# Nanobody mutations against the Cu/Ag efflux protein CusF

Target, CusF from Alcaligenaceae: MMRTSAISAFFSFSLRCSAVMAAVAVPLAGVSQAAEPAVQAKASGEVRRVDAANGKVTIKHGAIPELELGAMTLVYRISPELIVLVKPGDNIRFTATRTDGQYWVIAID

Starting nanobody, numbered sequentially along the chain: QVQLVESGGGLVQAGGSLRLSCAASGFTSSIKSMAWYRQAPGKEREWVAAINPSTGDAKYADSVKGRFTISRDNAKNTVYLQMNSLKPEDTAVYYCYVYSTGFYWGQGTQVTVSA

Computed backbone of the complex, before any changes:
């Protein structure tokens, strides 16, 4: 019920995480890990590009140690209700997370 | 406390129009964005349109561009979806979705477009 087009891409990854305690009956052959608690990090950066059609925003930001990111320009996934809040050239404060190898903006202050 | 009340759904023939409303109440912080999603039987919920109520900036899914218009009345904390040139494939439950300090869903309103 709480699914969005951007979150649909999240669900359509469909297939895999890992767990260290993979006992004999790992139910996830090819999907083998327990979901970690989602690491969320607040950051700030400059919006460089907005691609609303594909749910992507490009942000130049400083290091985000909680996500193991250095200072860089990175493409983030973003839901449509958040992407309407940003334009190229904006300096924003945002909350980011990493899910299944993709980086998401999940809040904008 | 927080309430999203959708209205305006119904049955309409193809080519017709409907206007959906979503009245938001009980928010203690400003509403940052408002959106419409829809879910047809057997399909995943999909985004339809979103608006920044402060600037009026709107975005639309490709499937509805040129036919649907999202708008807002900030005095009433209400978002609208004007749906024109309706097609049977627009048949779905339409959900209001609001971002403030968190994300909130309405309960949905049925739109049925008959051939």
């Amino acid at each position: 019920m709480m699914r969005t087009s951007a979150i649909s891409a999240f669900f359509s990854f469909s297939l895999r995480c890992s767990a260290v305690m993979a006992a004999v009956a790992v139910p996830l052959a090819g999907v083998s890990q327990a979901a970690e608690p989602a690491v969320q990090a607040k950051a700030s950066g400059e919006v460089r590009r907005v691609d609303a059609a594909n749910g992507k925003v490009t942000i130049k930001h400083g290091a985000i140690p909680e996500l193991e990111l250095g200072a860089m320009t990175l493409v983030y996934r973003i839901s449509p209700e958040l992407i309407v809040l940003v334009k190229p050239g904006d300096n924003i404060r945002f909350t980011a997370t990493r899910t299944d190898g993709q980086y998401w903006v999940i809040a904008i202050d | 406390q927080v309430q999203l009340v959708e209205s305006g759904g119904g049955l309409v023939q193809a080519g017709g129009s409907l206007r959906l409303s979503c009245a938001a109440s009980g928010f203690t912080s400003s509403i940052k964005s408002m959106a419409w999603y829809r879910q047809a039987p057997g399909k995943e919920r999909e985004w339809v349109a979103a608006i920044n109520p402060s600037t009026g900036d709107a975005k639309y899914a490709d499937s509805v561009k040129g036919r649907f218009t999202i708008s807002r009345d900030n005095a009433k904390n209400t978002v609208y979806l004007q749906m024109n040139s309706l097609k049977p494939e627009d048949t779905a439950v339409y959900y209001c979705y609001v971002y403030s300090t968190g994300f909130y869903w309405g309960q949905g309103t049925q739109v049925t477009v008959s051939a």

The structures and binding outcomes described here are all computed, and none has been measured.

## Design 1: S33V

The starting nanobody is the first parent, meaning the best design so far. Its CDR1 residue S33 rests against target E81 and hydrogen bonds to that residue's backbone. With S33V, the modelled interaction gets weaker.

Valine touches target E81, V84 and L85 but loses the hydrogen bond. The binder shifts, and its N52 also loses a bond to the backbone of target V84. The added nonpolar contact probably cannot repay these losses.

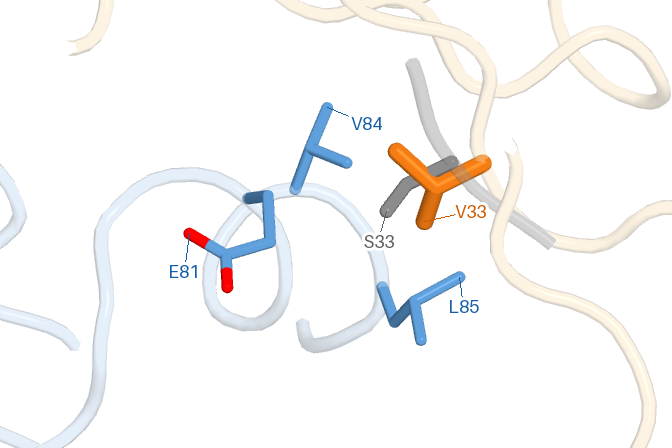
S33V beside target E81, V84 and L85, with the old side chain gray, the new one orange and target residues blue. Each close-up shows one of several predicted models, with close polar atoms joined by dashes; the description keeps to bonds found in a majority of the models.

## Design 2: D57H

D57, in CDR2, only grazes target V84 and K87. D57H is predicted to diminish binding sharply. The model can no longer place the binder with confidence, a result that the faint original contacts do not explain.

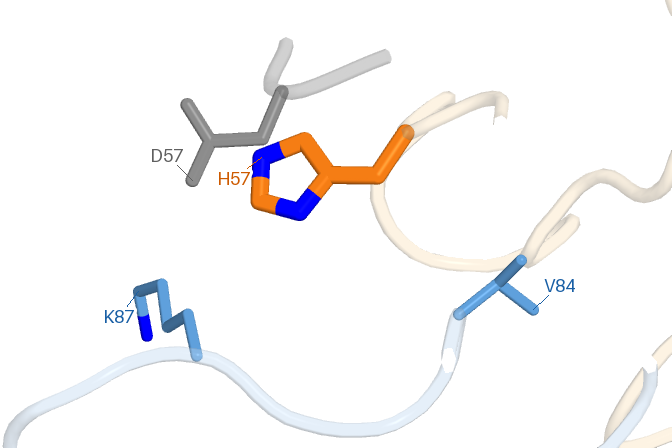
D57H with target V84 and K87.

## Design 3: I51V

I51V shortens a CDR2 side chain that has only a marginal contact with target V84. Predicted affinity is essentially unchanged, and the parent stays. Valine is just as peripheral, so the missing methyl group appears to matter little.

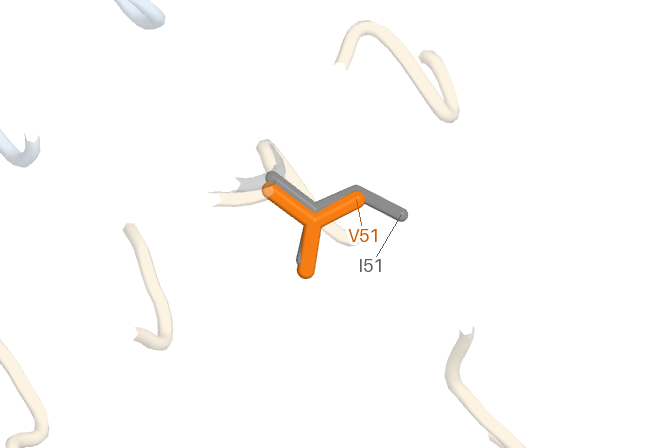
I51V, with no target residue near enough to draw.

## Design 4: Y99E

Y99, in CDR3, lies against target L82, L85 and A107 and hydrogen bonds to the backbone of target I108. Y99E is strongly disfavored by the calculation, and no reliable pose emerges. The likely cost is exchanging a ring that covers nonpolar side chains for a charge that prefers water.

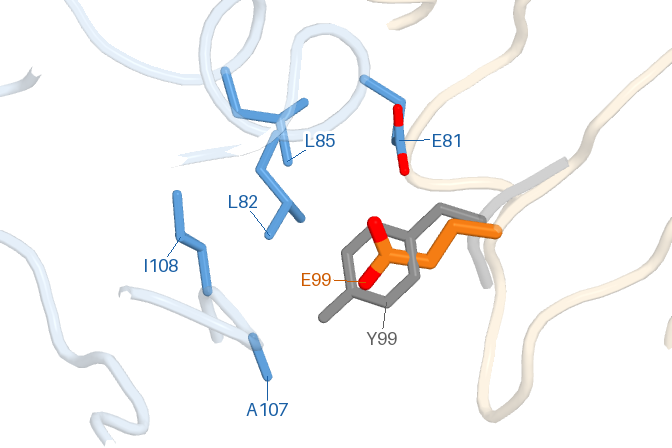
Y99E laid onto the parent's pose, with target E81, L82, L85, A107 and I108.

## Design 5: D57Y and Y97L

Binder D57 sits at the fringe of target V84 and K87, while Y97 in CDR3 leans on target E81. Together, D57Y and Y97L are predicted to boost binding, and this design becomes the parent.

In the adjusted pose, Y57 packs against target V84, L97 keeps the contact with E81, and framework Y37 adds packing to its hydrogen bond with E81. Better cover of V84 or less crowding around E81 could account for the gain, but neither mutation is tested alone here.

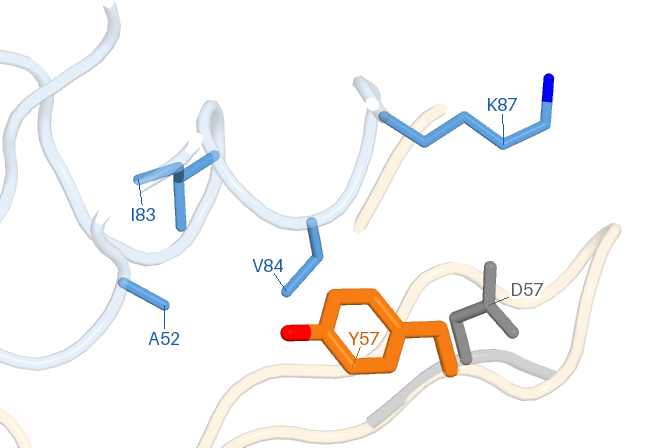
D57Y with target A52, I83, V84 and K87.

## Design 6: N52I and Y57E

Both CDR2 residues touch target V84, and N52 also hydrogen bonds to its backbone. With N52I and Y57E, the nanobody is far less likely to bind, by the model, and has no dependable pose. Isoleucine cannot make a side-chain hydrogen bond, and glutamate brings charge to a nonpolar contact, so either could be responsible.

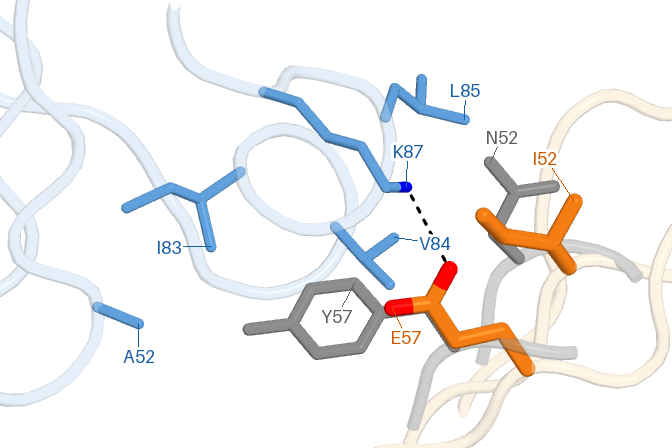
N52I and Y57E with target A52, I83, V84, L85 and K87.

## Design 7: S33V and A50L

Binder S33 bonds to the backbone of target E81, and A50 in CDR2 just reaches target P80, E81 and V84. Predicted affinity is much lower with S33V and A50L, and the model settles on no convincing complex. S33V is already unfavorable alone, and leucine may compound that by crowding the target helix.

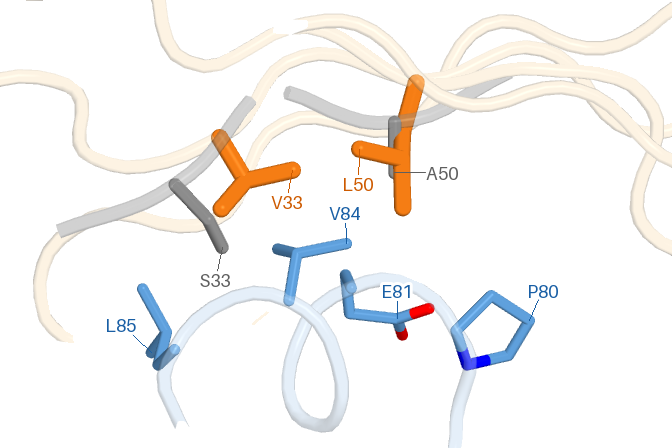
S33V and A50L with target P80, E81, V84 and L85.

## Design 8: Y57L and Y99I

Binder Y57 covers target V84, while Y99 covers L82 and L85 and bonds to the I108 backbone. The calculation strongly disfavors Y57L with Y99I, leaving the binder's placement uncertain. Both replacements are hydrophobic, which suggests that ring shape or hydrogen bonding matters at one or both positions.

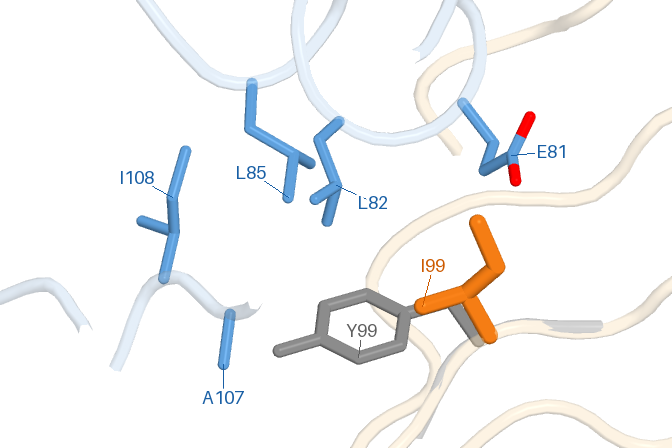
Y99I laid onto the parent's pose, with target E81, L82, L85, A107 and I108.

## Design 9: N52W and F103K

Binder N52 holds target V84 through packing and a backbone hydrogen bond, and F103 in CDR3 rests on target E81 and L82. N52W with F103K makes the modelled interaction far weaker, with no trustworthy pose. Tryptophan may be too large for the asparagine's site, and lysine, despite the nearby glutamate, may be a poor partner for L82.

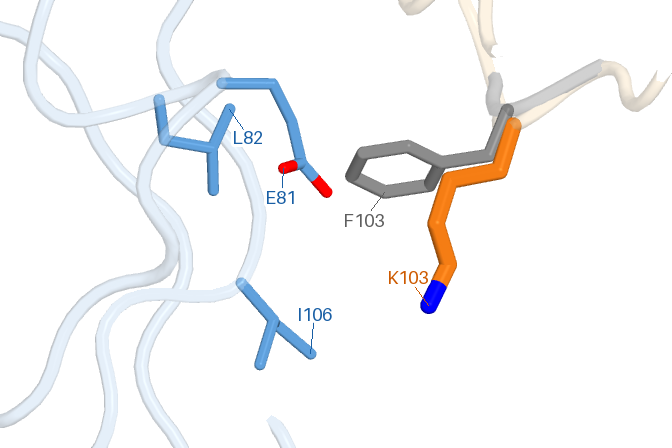
F103K laid onto the parent's pose, with target E81, L82 and I106.

## Design 10: P53V

P53, in CDR2, makes no consistent contact with the target. Predicted affinity is higher with P53V, which is carried into the new parent.

Valine makes no consistent contact either, so the contacts do not explain the gain. One possibility is that removing proline's backbone constraint lets the loop around binder N52 sit more comfortably.

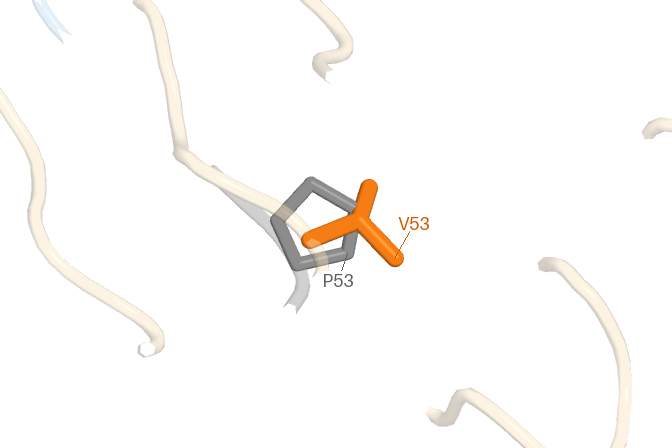
P53V, with no target residue near enough to draw.

## Design 11: K59I

K59, in CDR2, lies against target A52 and V84. The modelled interaction gets stronger with K59I, and this design takes over as parent.

The pose shifts, and isoleucine keeps both contacts while adding target P80. All three partners are nonpolar, so a branched hydrocarbon plausibly suits them better than a flexible, charged lysine.

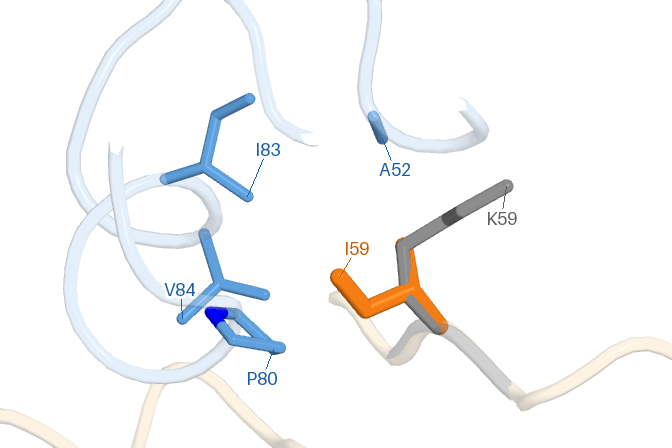
K59I, with the old binder laid onto the new pose, beside target A52, P80, I83 and V84.

## Design 12: K32Y and L97H

K32, in CDR1, lies along target L85 and hydrogen bonds to the backbone of target I108. Binder L97 touches target E81. K32Y with L97H is predicted to diminish binding.

In the shifted complex, H97 gains a hydrogen bond to E81, and binder A35 also meets that residue. Y32 keeps the L85 contact but loses the bond to I108. That loss may outweigh the gains, although histidine could carry a cost of its own.

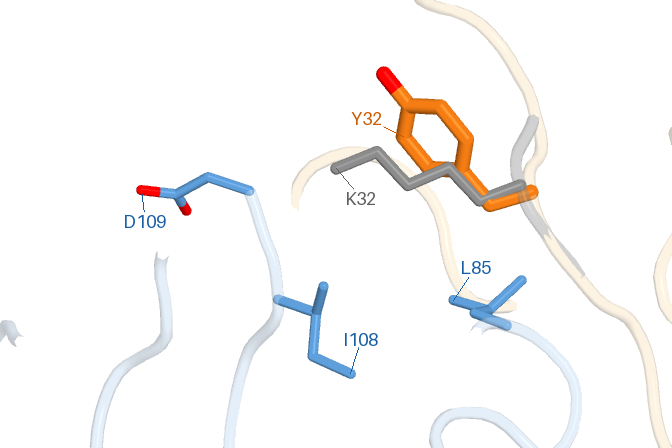
K32Y with target L85, I108 and D109.

## Design 13: S33N and Y99L

In this parent, S33 bonds to the backbone of target E81 and touches L85, while Y99 bonds to the backbone of target I108 and covers L82 and L85. By the model, S33N with Y99L is much less likely to bind. No pose is assigned with confidence, perhaps because both backbone bonds are disturbed at once.

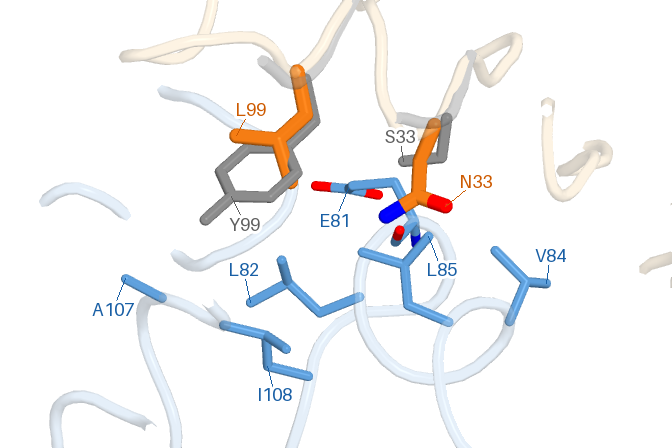
S33N and Y99L laid onto the parent's pose, with target E81, L82, V84, L85, A107 and I108.

## Design 14: S33V and F103M

These mutations replace the serine bonded to the backbone of target E81 and the ring lying on target E81 and L82. Predicted affinity is far lower.

M103 keeps the ring's partners, and V33 touches target E81, V84 and L85 without the hydrogen bond. As the binder moves, its K32 loses packing against target L85 and its A50 leaves target P80. The missing serine bond probably contributes, but methionine's share cannot be separated.

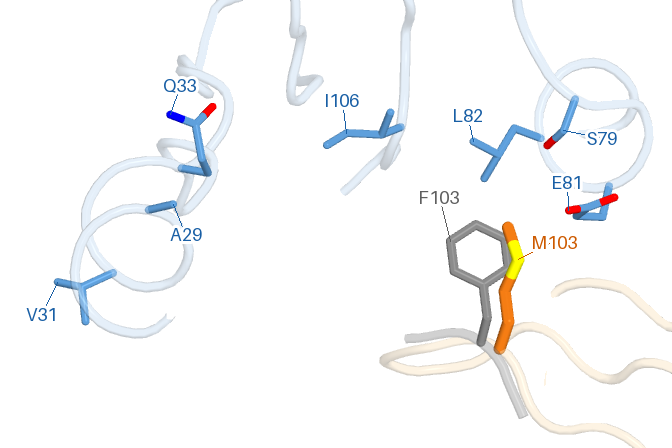
F103M with nearby target residues, including S79, E81, L82 and I106.

## Design 15: S33T and A35M

Both CDR1 positions face target E81, with S33 bonding to its backbone and A35 only brushing it. The modelled interaction gets much weaker with S33T and A35M.

Threonine preserves the bond and touches target E81 and V84, and methionine packs against E81. The pose moves, however: binder A50 trades target P80 for V84, I59 leaves target A52, and L97 leaves E81. Extra bulk seems to displace the binder even with the bond intact.

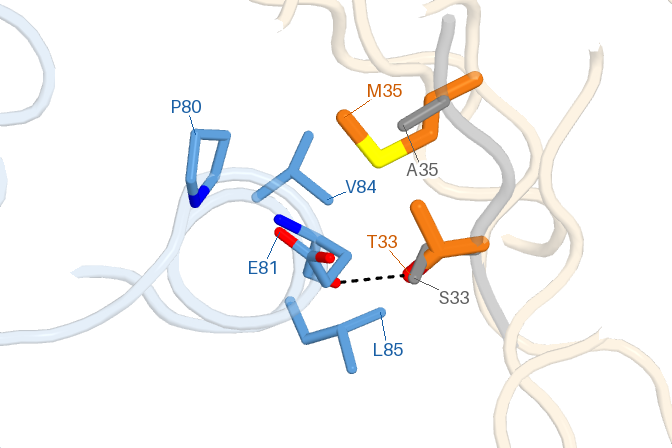
S33T and A35M with target P80, E81, V84 and L85.

## Design 16: L97F

Binder L97 sits against target E81. L97F is disfavored by the calculation.

Phenylalanine still touches E81, but in the altered pose binder Y37 loses its packing there, and F103 comes away from target E81 and L82. A ring at 97 probably crowds its neighbors, which also fits Y37 gaining that packing when Y97 is replaced in design 5.

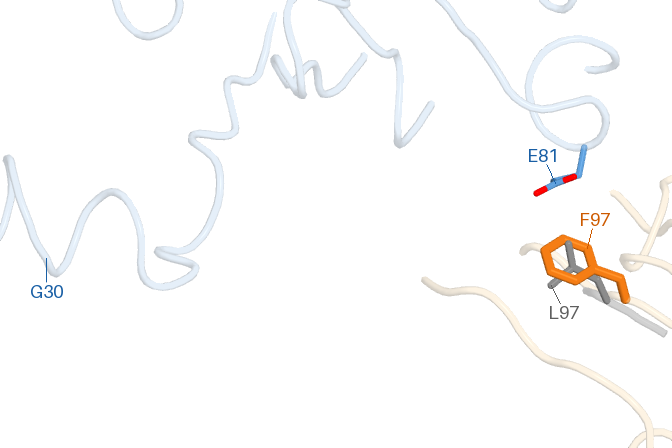
L97F with target G30 and E81.

## Design 17: Y99N and F103L

These two CDR3 rings together cover target E81, L82 and L85, and Y99 bonds to the backbone of target I108. Y99N with F103L lowers predicted affinity.

The pose changes and the bond disappears. N99 only skims E81, L82 and L85, and L103 hardly reaches E81. The smaller side chains appear too short to cover this face of the helix.

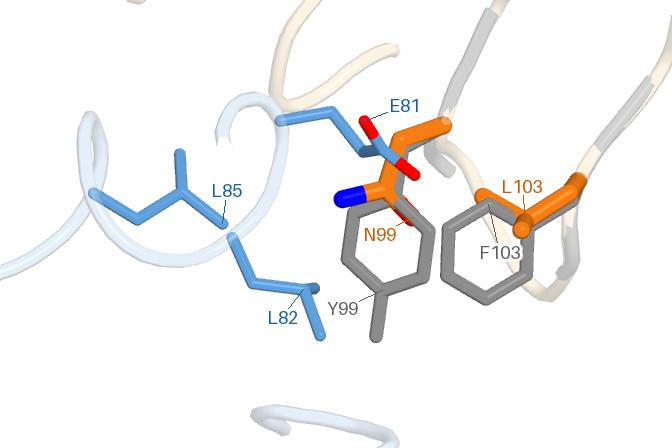
Y99N and F103L, with the old binder laid onto the new pose, beside target E81, L82 and L85.

## Design 18: S33G and I51T

Binder S33 bonds to the backbone of target E81 and touches L85, while I51 lies at the edge of target V84. With S33G and I51T, the model finds binding less likely.

The binder shifts, glycine makes only glancing contact with E81 and L85, and T51 remains peripheral. Loss of the serine hydroxyl is the likelier cause, though it is not isolated.

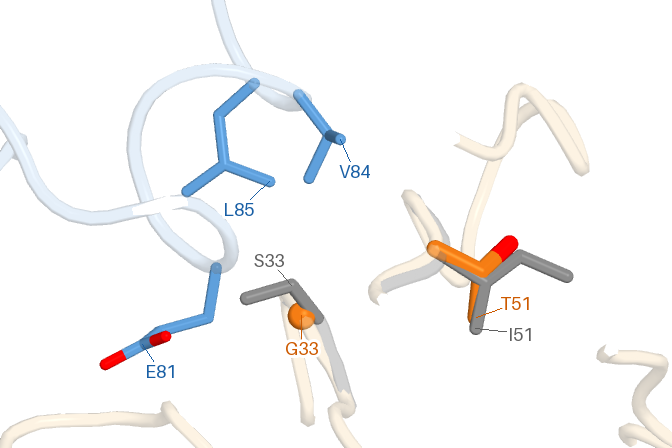
S33G and I51T, with the old binder laid onto the new pose, beside target E81, V84 and L85.

## Design 19: I51A

I51A removes most of a binder side chain that scarcely meets target V84. The modelled interaction is about as strong as before, and the parent is kept. The pose shifts, but alanine has the same faint contact, suggesting that side-chain size here contributes little.

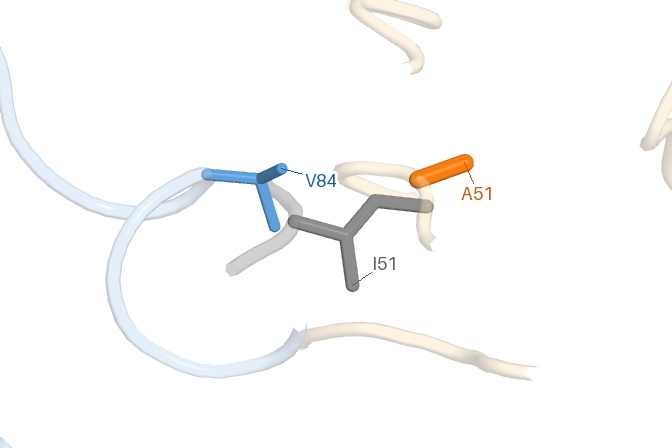
I51A with target V84.

## The best design: P53V, D57Y, K59I and Y97L

Design 11 is the best overall, with a confidently modelled interface and much higher predicted affinity than the starting nanobody.

Its sequence: QVQLVESGGGLVQAGGSLRLSCAASGFTSSIKSMAWYRQAPGKEREWVAAINVSTGYAIYADSVKGRFTISRDNAKNTVYLQMNSLKPEDTAVYYCLVYSTGFYWGQGTQVTVSA

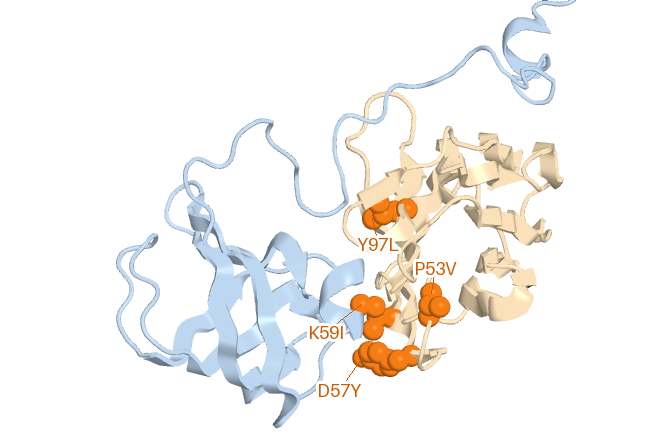
The whole final complex, with the target pale blue, the binder pale orange and the side chains changed by P53V, D57Y, K59I and Y97L as orange spheres.

## What CusF wants from a binder

The predictions favor a binder that covers the target helix from P80 to L85 and reaches the strand at I108. Binder K32 and Y99 hydrogen bond to the backbone of target I108, S33 to that of E81, and N52 to that of V84, while Y37 also bonds to E81. Position 33 appears to need a side chain that is both small and polar, and 99 a ring that can also hydrogen bond. Every design that alters 32, 33, 52 or 99 is disfavored, though only S33V and Y99E are tested alone.

Around those bonds, the calculation favors nonpolar packing of the appropriate size. Binder Y57 covers target V84, I59 spans target A52, P80 and V84, and W47 and A50 meet P80. Binder F103 lies over target E81 and L82, and leucine does better than phenylalanine at 97. Away from the close contacts, valine is preferred to proline at 53, and 51 tolerates valine or alanine.

The predictions argue against charge at 99, histidine at 57 and trading a backbone hydrogen bond for extra packing. On the weaker evidence of paired mutations, they also discourage added bulk at 35 or 50 and removal of the ring at 103.